The target was a carboxylesterase from Acidiferrobacter: MSFFEQPALQYVTGPHPHYAFIWLHGLGADGHDFAGFVETFAGATGKAMRFIFPHAPVQTVTLNGGARIPAWFDLYGTRPEDPQDEAGIQRASQALTDLIGEQAGHGIPAERVILGGFSQGGAVALYTALTGPRHLAACIGLSTYLPLAHRFAEGLPRINDGIPVFLGHGTDDLMVPYAFALKTHALLGAHGIAAELHTYPIGHDINDTEIGDLRAFLARALTHCDLADRR

The starting design was an 86-residue minibinder: MEIDLRDTSLRVDEDGVIIRVDDRTLTVPADLRDVFRGAKIERAVISTPDSVDVFARRDDGSVVFVKFRKEGGRYRFVFLLLFEER

Structure prediction before any mutation:
């Protein structure tokens, strides 16, 4: 029943955090991989924040010869037209949806949750934010793509079409080709979702320029949320 | 920055796998040696000043992607993904 095999890493930057920032790591990593984001983004909003870095469960990954590594879902191929692990993506997404809901117990409703991730974790984050049942503050996908695009295109009910979305991608990415970011951005635009697409002259990675753009994005997104918020 | 293949090399021997990209030496753990059997580099990217991505094709047509990151002056293996290209 528990998707997460261990508790997430969690940090707060002050008493009574106003926002939650949930960040999903990439394939083969764990929640420690992005723990430095606590320092990187704590000042972006001027508000105390709760940072949450869940650990992907160890599971069999078909592509790596069936090796058991931390993964959000299984991989059968690397191209957009290759089959995707729909059940695995949906299980990860449900677990993430539950984690978002749990923040209410810490005084943070879903509307003050920022959801993001890198690579495979970004795919789950995008899917959850853009097709899921909880209205969020913002969504971030780095070096990633929208999985199960056919389900999105089939007109699933959506409640997050108006939230800020940041897509960041390296033009030299050999793992997740830049074309995937373009395809995701175009698909969202065709459905009325105005995601920001930011590109950088890097590979499957994050550079300082991208971090700076993310800080600026968070400042814009959370300032509007703050002005509308009534506690 | 993508690197000209003439400035790359890959060698598999008894001691492991040594990959060179431009002026950088990248070492794969010895227990992963067989993954690189017959592999030839097809693309290599210096992603940031401290990270290198390599895309190599194996004799059977499958591909290995491997990432290295510089820590303490040396490039360390981070992960690989082995897959078949259709």
């Amino acid at each position: 029943m528990s998707f997460f095999e261990q508790p997430a890493l969690q940090y707060v930057t002050g008493p009574h955090p106003h926002y939650a920032f949930i960040w999903l790591h990439g394939l083969g990593a764990d929640g420690h991989d992005f723990a430095g984001f606590v320092e990187t983004f704590a000042g972006a909003t001027g508000k105390a924040m709760r940072f949450i870095f869940p650990h992907a469960p160890v599971q069999t990954v078909t592509l790596n010869g069936g090796a058991r590594i931390p993964a959000w879902f299984d991989l059968y191929g690397t191209r957009p037209e290759d089959p995707q692990d729909e059940a695995g993506i949906q299980r990860a997404s449900q677990a993430l949806t539950d984690l978002i809901g749990e923040q209410a117990g810490h005084g943070i409703p879903a509307e003050r949750v920022i959801l993001g991730g890198f690579s495979q974790g970004g795919a789950v984050a995008l899917y959850t934010a853009l097709t899921g049942p909880r209205h969020l503050a913002a969504c971030i996908g780095l070096s990633t793509y929208l999985p199960l695009a056919h389900r999105f295109a089939e007109g699933l009910p959506r409640i997050n079409d108006g939230i800020p979305v940041f897509l960041g991608h390296g033009t030299d990415d050999l793992m997740v080709p830049y074309a995937f970011a373009l395809k995701t951005h175009a698909l969202l635009g065709a459905h009325g979702i105005a995601a920001e697409l930011h590109t950088y002259p890097i590979g499957h990675d994050i550079n300082d320029t991208e971090i700076g753009d993310l800080r600026a994005f968070l400042a814009r997104a959370l300032t509007h949320c703050d002005l509308a918020d009534r506690r | 920055m993508e690197i000209d293949l003439r400035d790359t090399s890959l060698r598999v021997d008894e001691d492991g796998v040594i990959i060179r990209v431009d002026d950088r030496t990248l070492t794969v753990p010895a227990d992963l040696r067989d993954v690189f059997r017959g592999a030839k580099i097809e693309r290599a990217v210096i992603s940031t000043p401290d990270s290198v991505d390599v895309f190599a094709r194996r004799d059977d047509g499958s591909v290995v992607f491997v990432k290295f990151r510089k820590e303490g002056g040396r490039y360390r293996f981070v992960f690989l993904l082995l897959f078949e290209e259709r």

All structures and binding outcomes described here are computed predictions, not laboratory measurements.

## Mutant 1: D53S+F55Y

With D53S+F55Y, predicted binding weakened sharply relative to the parent sequence, the best design so far. The binder's D53 had hydrogen-bonded to the backbone of target H204, while F55 rested against target L174. The mutant could not be placed reliably. Serine may be too short for that bond, and tyrosine's hydroxyl may suit a leucine neighbour poorly.

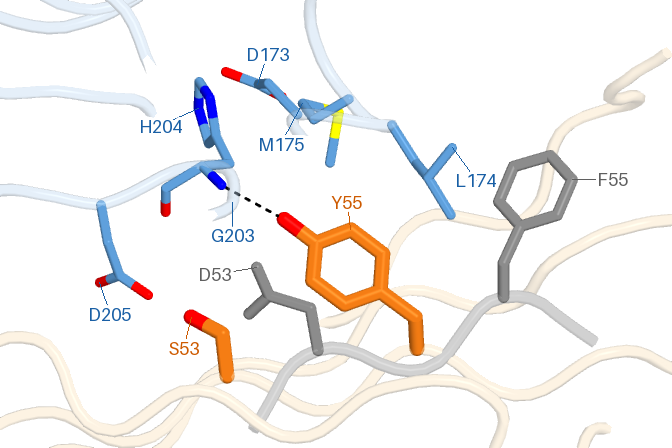
F55Y and D53S near target L174 and H204, with old side chains in gray, new ones in orange and target residues in blue. Only one of the repeated predictions is pictured each time, with dashes for its possible hydrogen bonds; the text follows the consensus of the predictions, so the two can differ.

## Mutant 2: S51R+R86W

Edited by S51R+R86W, the binder was predicted to bind less strongly. Its S51 had made a hydrogen bond to target D205, and its terminal R86 a salt bridge to target D82. Tryptophan cannot preserve that charge pair. Arginine could in principle pair with target D205, but there was no dependable model of the complex to show whether it did.

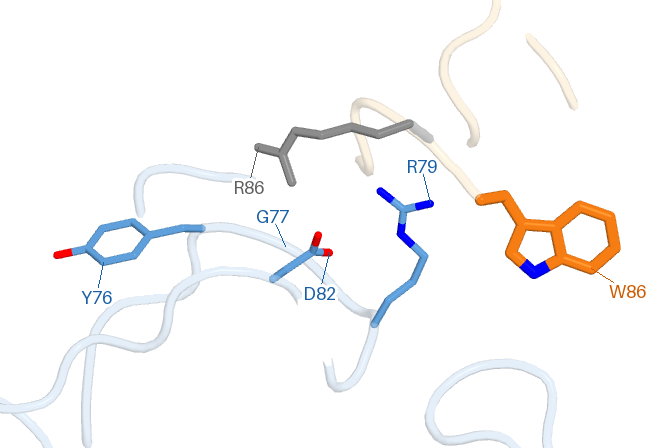
R86W near target R79 and D82, with the mutant overlaid on the parent's pose.

## Mutant 3: F65W+F83Y

The computed affinity of F65W+F83Y fell far below that of the parent sequence. Both binder phenylalanines had lain on largely nonpolar surfaces, F65 on target L174 and M175, and F83 on target L63 and T78. No convincing binding arrangement emerged. One or both sites may have struggled with a larger, more polar ring.

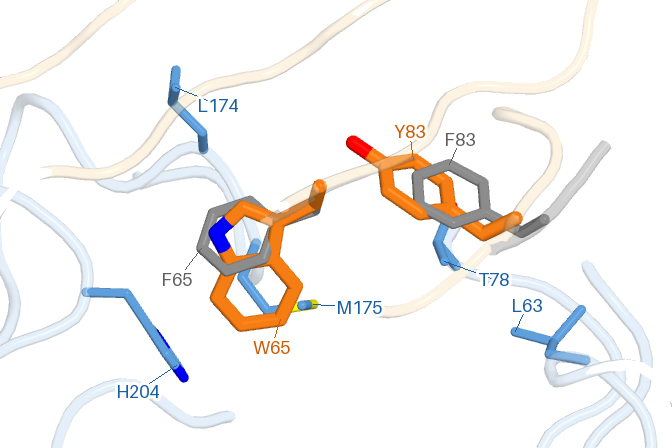
F65W and F83Y superimposed on the parent's pose, beside target L63, T78, L174 and M175.

## Mutant 4: F79Y+R86E

F79Y+R86E was predicted to lower affinity. The binder's F79 had touched target M175, and R86 had paired with target D82. The mutant's placement was uncertain, but either edit could have hurt: tyrosine brings a hydroxyl to a greasy contact, and glutamate would repel the aspartate that arginine attracted.

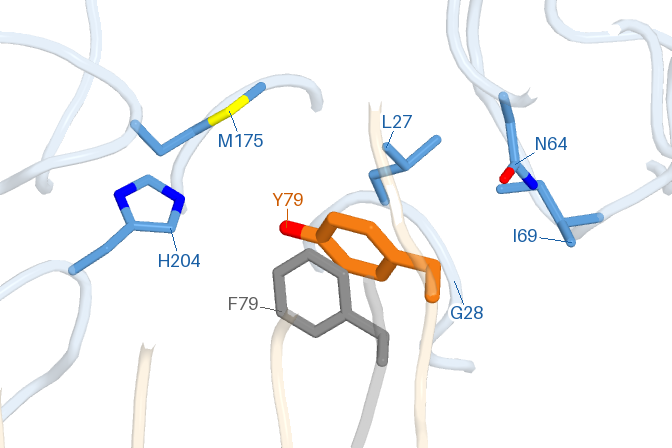
F79Y among target L27, I69 and M175.

## Mutant 5: T27V+L32R

T27V+L32R was a large predicted improvement on the parent sequence. Neither binder position had held a steady contact with the target, and V27 still had none. R32, however, reached from the binder's first helix to lie against target N64, hydrogen-bonding to both its backbone and its side chain.

Arginine offers reach and hydrogen-bond donors that leucine lacks, a good match for asparagine. That plausibly contributed, although valine, which favors strands, may have helped within the binder's third strand. Both edits were carried into the new parent sequence.

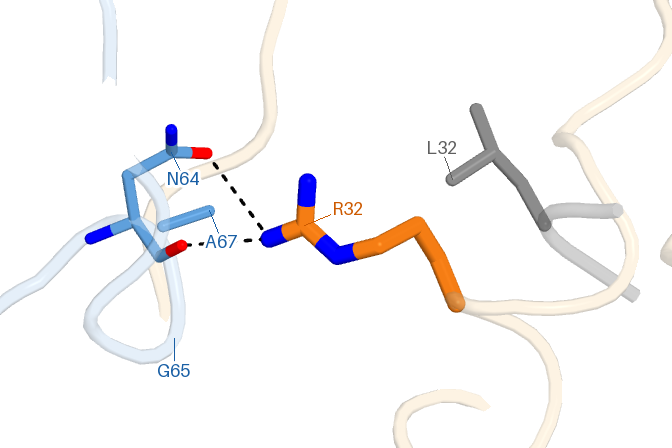
L32R beside target N64, G65 and A67.

## Mutant 6: V45R+F79L

For V45R+F79L, the prediction was much weaker binding than for the new parent sequence. The binder's V45 had sat against target D172 and L174, while F79 by now spanned target L27, I69 and M175. The mutant found no well-defined position on the target. Leucine may cover that hydrophobic patch less fully than a ring, but its effect could not be separated from the arginine's.

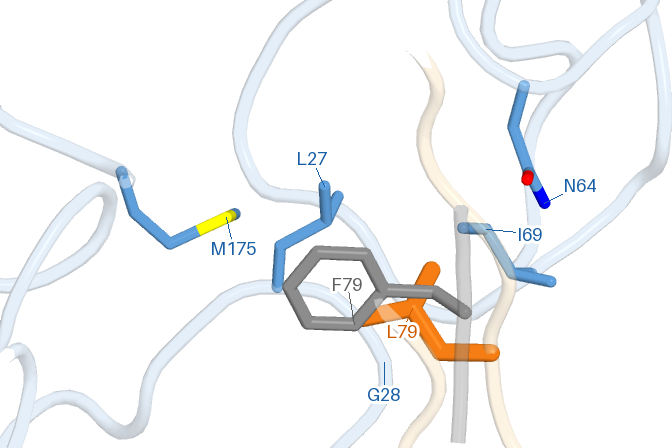
F79L with target L27, I69 and M175.

## Mutant 7: V45R+L81S

With the edits V45R+L81S, the binder was expected to bind far less strongly. Its L81 had nestled among target L27, L63, N64, L75 and M175. A small, polar serine would probably leave that mostly oily site underfilled, while arginine would alter the contact with target D172 and L174. The modelled complex was too uncertain to confirm either effect.

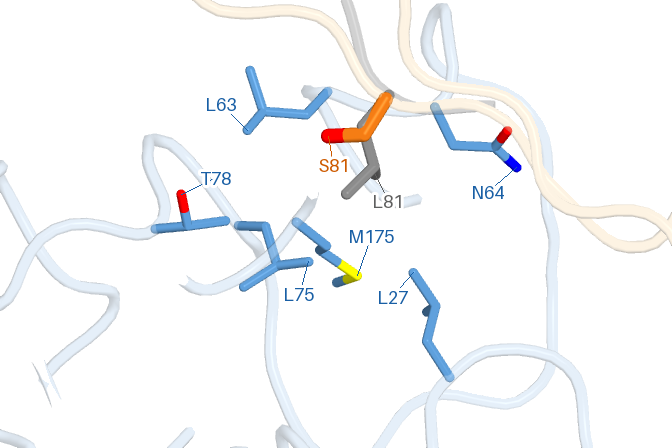
L81S laid onto the parent's pose, among target L27, L63, L75 and M175.

## Mutant 8: R43F+R69K

In silico, the affinity of R43F+R69K declined steeply relative to the parent sequence. Locally, little changed: the binder's F43 touched target L174 as arginine had, and K69 kept the salt bridge to target D205. Elsewhere, binder V45 lost contact with target D172, and binder D53 lost its bond to the backbone of target H204. The edits may have shifted the fit while keeping their own partners.

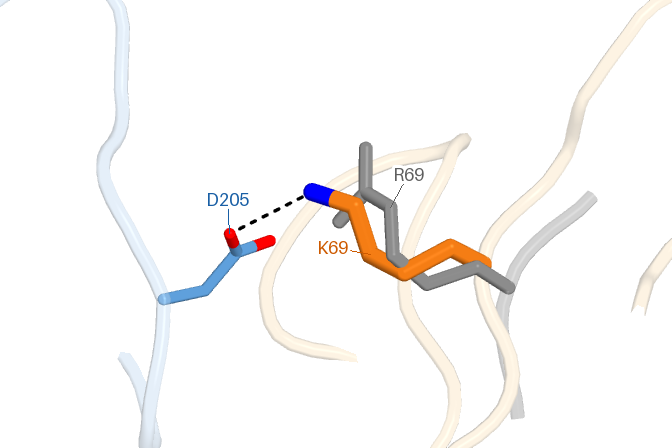
R69K next to target D205.

## Mutant 9: F65Y+L80D

F65Y+L80D came out as affinity-lowering in the prediction. The binder's Y65 still lay against target L174 and M175. D80 kept the backbone hydrogen bond to target N64 and exchanged leucine's packing for a further hydrogen bond to that residue. These contacts do not clearly explain the decline, though stripping water from the new polar groups may have carried a cost.

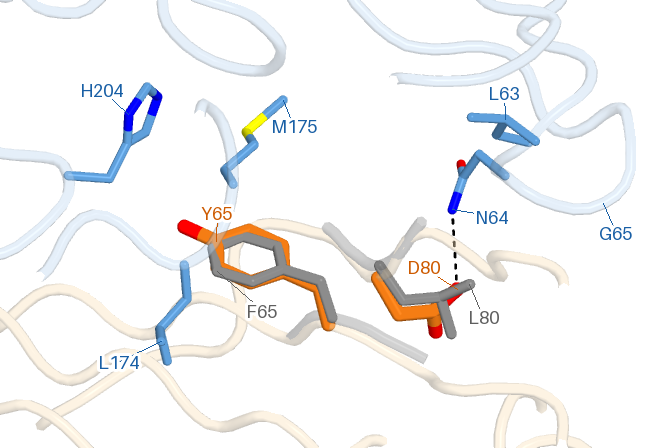
F65Y and L80D with target N64, L174 and M175.

## Mutant 10: R32V+L80P

R32V+L80P was a predicted step back from the parent sequence. Both binder positions had engaged target N64. V32 lost arginine's hydrogen bonds and packing, while P80, which has no backbone NH, lost the backbone bond and only grazed the asparagine.

Other contacts rearranged too: binder K67 gained a salt bridge to target D205, for example, while binder T48 lost its hydrogen bond there. The gains apparently did not offset the losses.

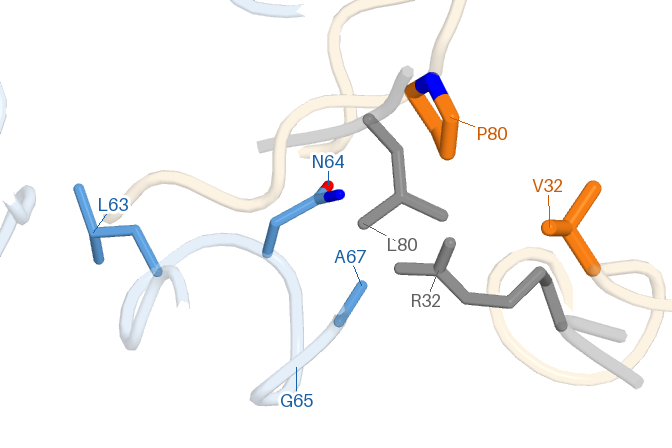
R32V and L80P around target L63, N64 and G65.

## Mutant 11: D53Q+L80V

Under D53Q+L80V, modelled binding weakened greatly. The binder's Q53 preserved the hydrogen bond to the backbone of target H204 and also leaned on that residue. V80, however, only brushed target L63 and N64, without leucine's backbone bond to N64, and binder S47 lost contact with target I202. The looser hold on N64 is a plausible cause, though the lost charge at binder position 53 may also have mattered.

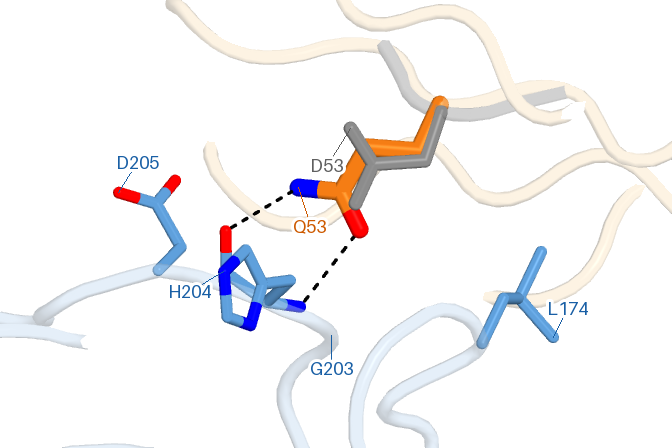
D53Q near target G203, H204 and D205.

## Mutant 12: S47R+F83M

Carrying S47R+F83M, the binder was predicted to hold the target much less tightly. Its small S47 had fitted against target I202 and D205 and hydrogen-bonded to the backbone of G203, while its F83 covered target L63 and T78. No trustworthy complex was obtained. Arginine may have crowded the first site, and flexible methionine may have replaced the ring poorly at the second.

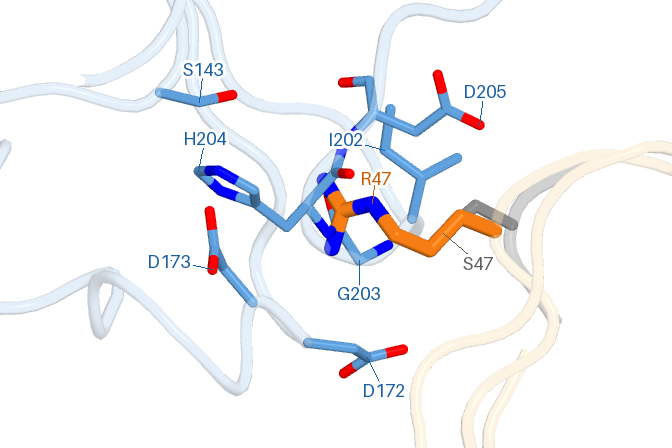
S47R overlaid on the parent's pose, near target I202, G203 and D205.

## Mutant 13: V45K+L80N

The calculated affinity of V45K+L80N dropped far below that of the parent sequence. The binder's V45 had met target D172 and L174, and L80 had held target N64 through packing and a backbone bond. Lysine near aspartate and asparagine near asparagine look reasonable on paper, yet the mutant had no clear binding mode. The original nonpolar shapes may have mattered more than the possible polar pairings.

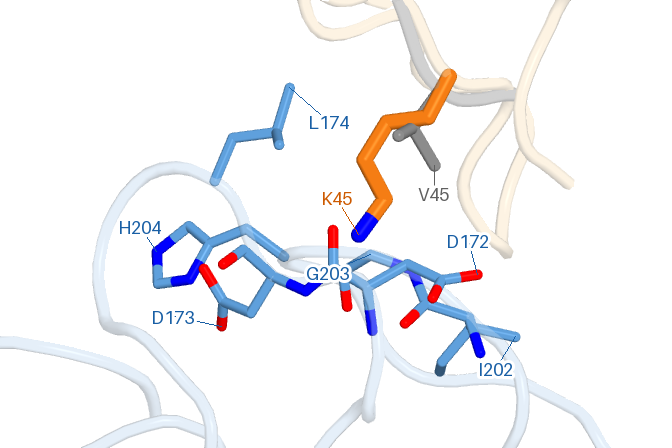
V45K superimposed on the parent's pose, beside target D172 and L174.

## Mutant 14: R43N+L81Y

R43N+L81Y was predicted to lower affinity severely. The binder's R43 had rested on target L174, and L81 had occupied the site lined by target L27, L63, L75 and M175. The new contacts could not be assigned with confidence. Asparagine may have lacked the reach, or tyrosine may have been too bulky and polar for leucine's place.

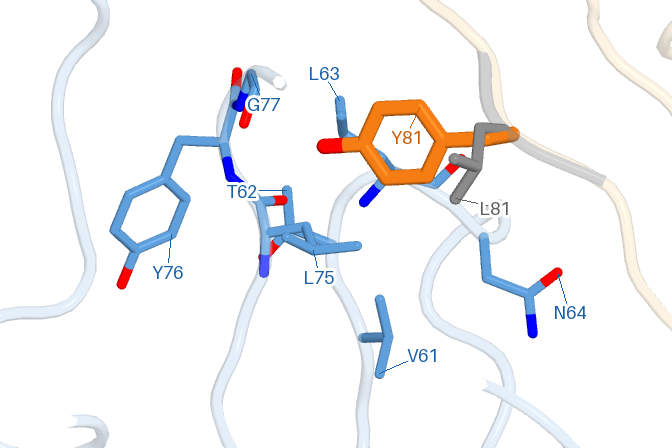
L81Y laid onto the parent's pose, near target L63, N64 and L75.

## Mutant 15: F65N+K67N

F65N+K67N was a major regression in predicted binding. The binder's F65 had covered target L174 and M175, and K67 had donated a hydrogen bond to the backbone of target H204. The mutant's position remained unresolved. Short, polar asparagine probably supplies neither the ring's hydrophobic surface nor lysine's reach.

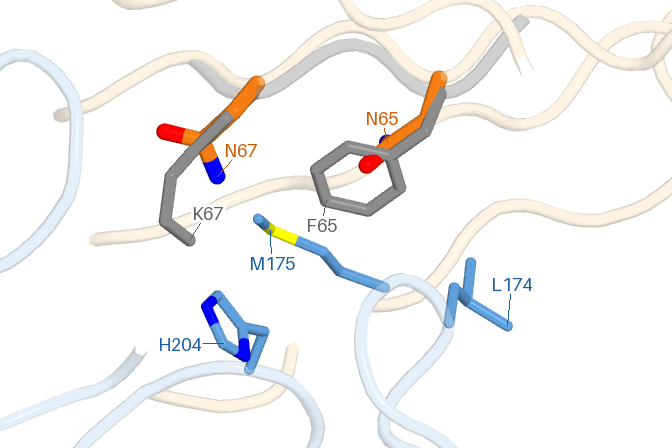
F65N and K67N overlaid on the parent's pose, with target L174, M175 and H204.

## Mutant 16: V45R+F55V

For V45R+F55V, predicted binding weakened relative to the parent sequence. The binder's R45 formed a salt bridge with target D172 but gave up valine's contact with target L174, which V55 still touched in phenylalanine's place. Binder S47 shifted its packing from target I202 and D205 to G203. Arginine could therefore be accommodated here, but the new charge pair may not have repaid thinner coverage of L174.

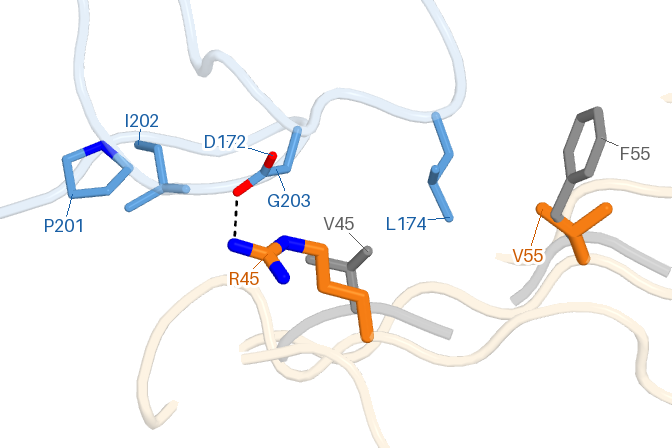
V45R and F55V beside target D172 and L174.

## Mutant 17: V45R+L81I

Once edited by V45R+L81I, the binder was expected to bind much more weakly. In the parent, V45 touched target D172 and L174, and L81 sat in the hydrophobic site around target L63 and M175. The mutant could not be positioned reliably. Isoleucine branches closer to the backbone than leucine, so that site may be sensitive to shape, although V45R again prevented a clean attribution.

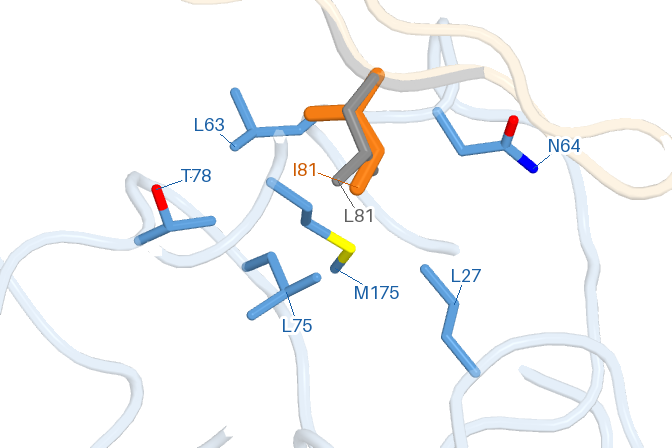
L81I superimposed on the parent's pose, among target L27, L63, L75 and M175.

## Mutant 18: S47A+F55L

In silico, the affinity of S47A+F55L improved greatly over the parent sequence. The binder's S47 had touched target I202 and D205 and bonded to the backbone of G203. A47 instead sat directly against G203, with a backbone-to-backbone hydrogen bond. Neighbouring binder T48 gained packing against target I202 and D205, while L55 kept phenylalanine's contact with target L174.

The smaller nonpolar side chains may have let the binder's strands settle more snugly, though neither edit was tested alone. Both were kept.

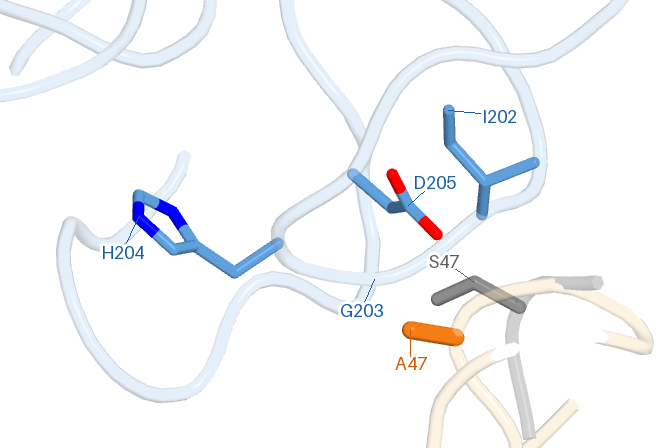
S47A with target I202, G203, H204 and D205.

## What this target wants from a binder

The best design combined T27V+L32R+S47A+F55L. It had a confidently modelled interface and was predicted to bind far better than the starting design.

Its sequence was: MEIDLRDTSLRVDEDGVIIRVDDRTLVVPADRRDVFRGAKIERAVIATPDSVDVLARRDDGSVVFVKFRKEGGRYRFVFLLLFEER

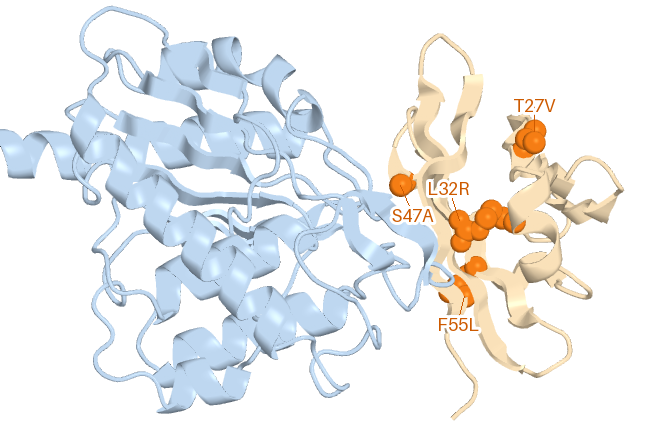
The whole final complex, with the target in pale blue, the binder in pale orange and the side chains changed by T27V+L32R+S47A+F55L as orange spheres.

The predictions favored well-fitted nonpolar side chains against the target's hydrophobic loops. Binder F79, L81 and F83 covered the surface formed by target L27, L63, I69, L75, T78 and M175. Binder V45, L55 and F65, together with the long R43, surrounded target L174.

They also favored polar anchors at target N64 and the loop from I202 to D205. Target N64 was held by a long hydrogen-bond donor, binder R32, and by L80, with binder L82 bonding backbone to backbone with adjacent target L63. At the other loop, a small binder A47 met target G203, binder D53 and K67 bonded to the backbone of target H204, and the binder's T48, S51 and positively charged R69 engaged target D205.

The predictions disfavored mutants with more polar residues at binder positions 65, 79, 81 or 83, long charged residues at 45 or 47, or replacements for L80 or L81. Because edits always came in pairs, these are cautions about combinations more than verdicts on single residues. Overall, the predictions favored preserving hydrophobic fit and backbone hydrogen bonds, and adding polar contacts where no existing packing against the target had to be given up.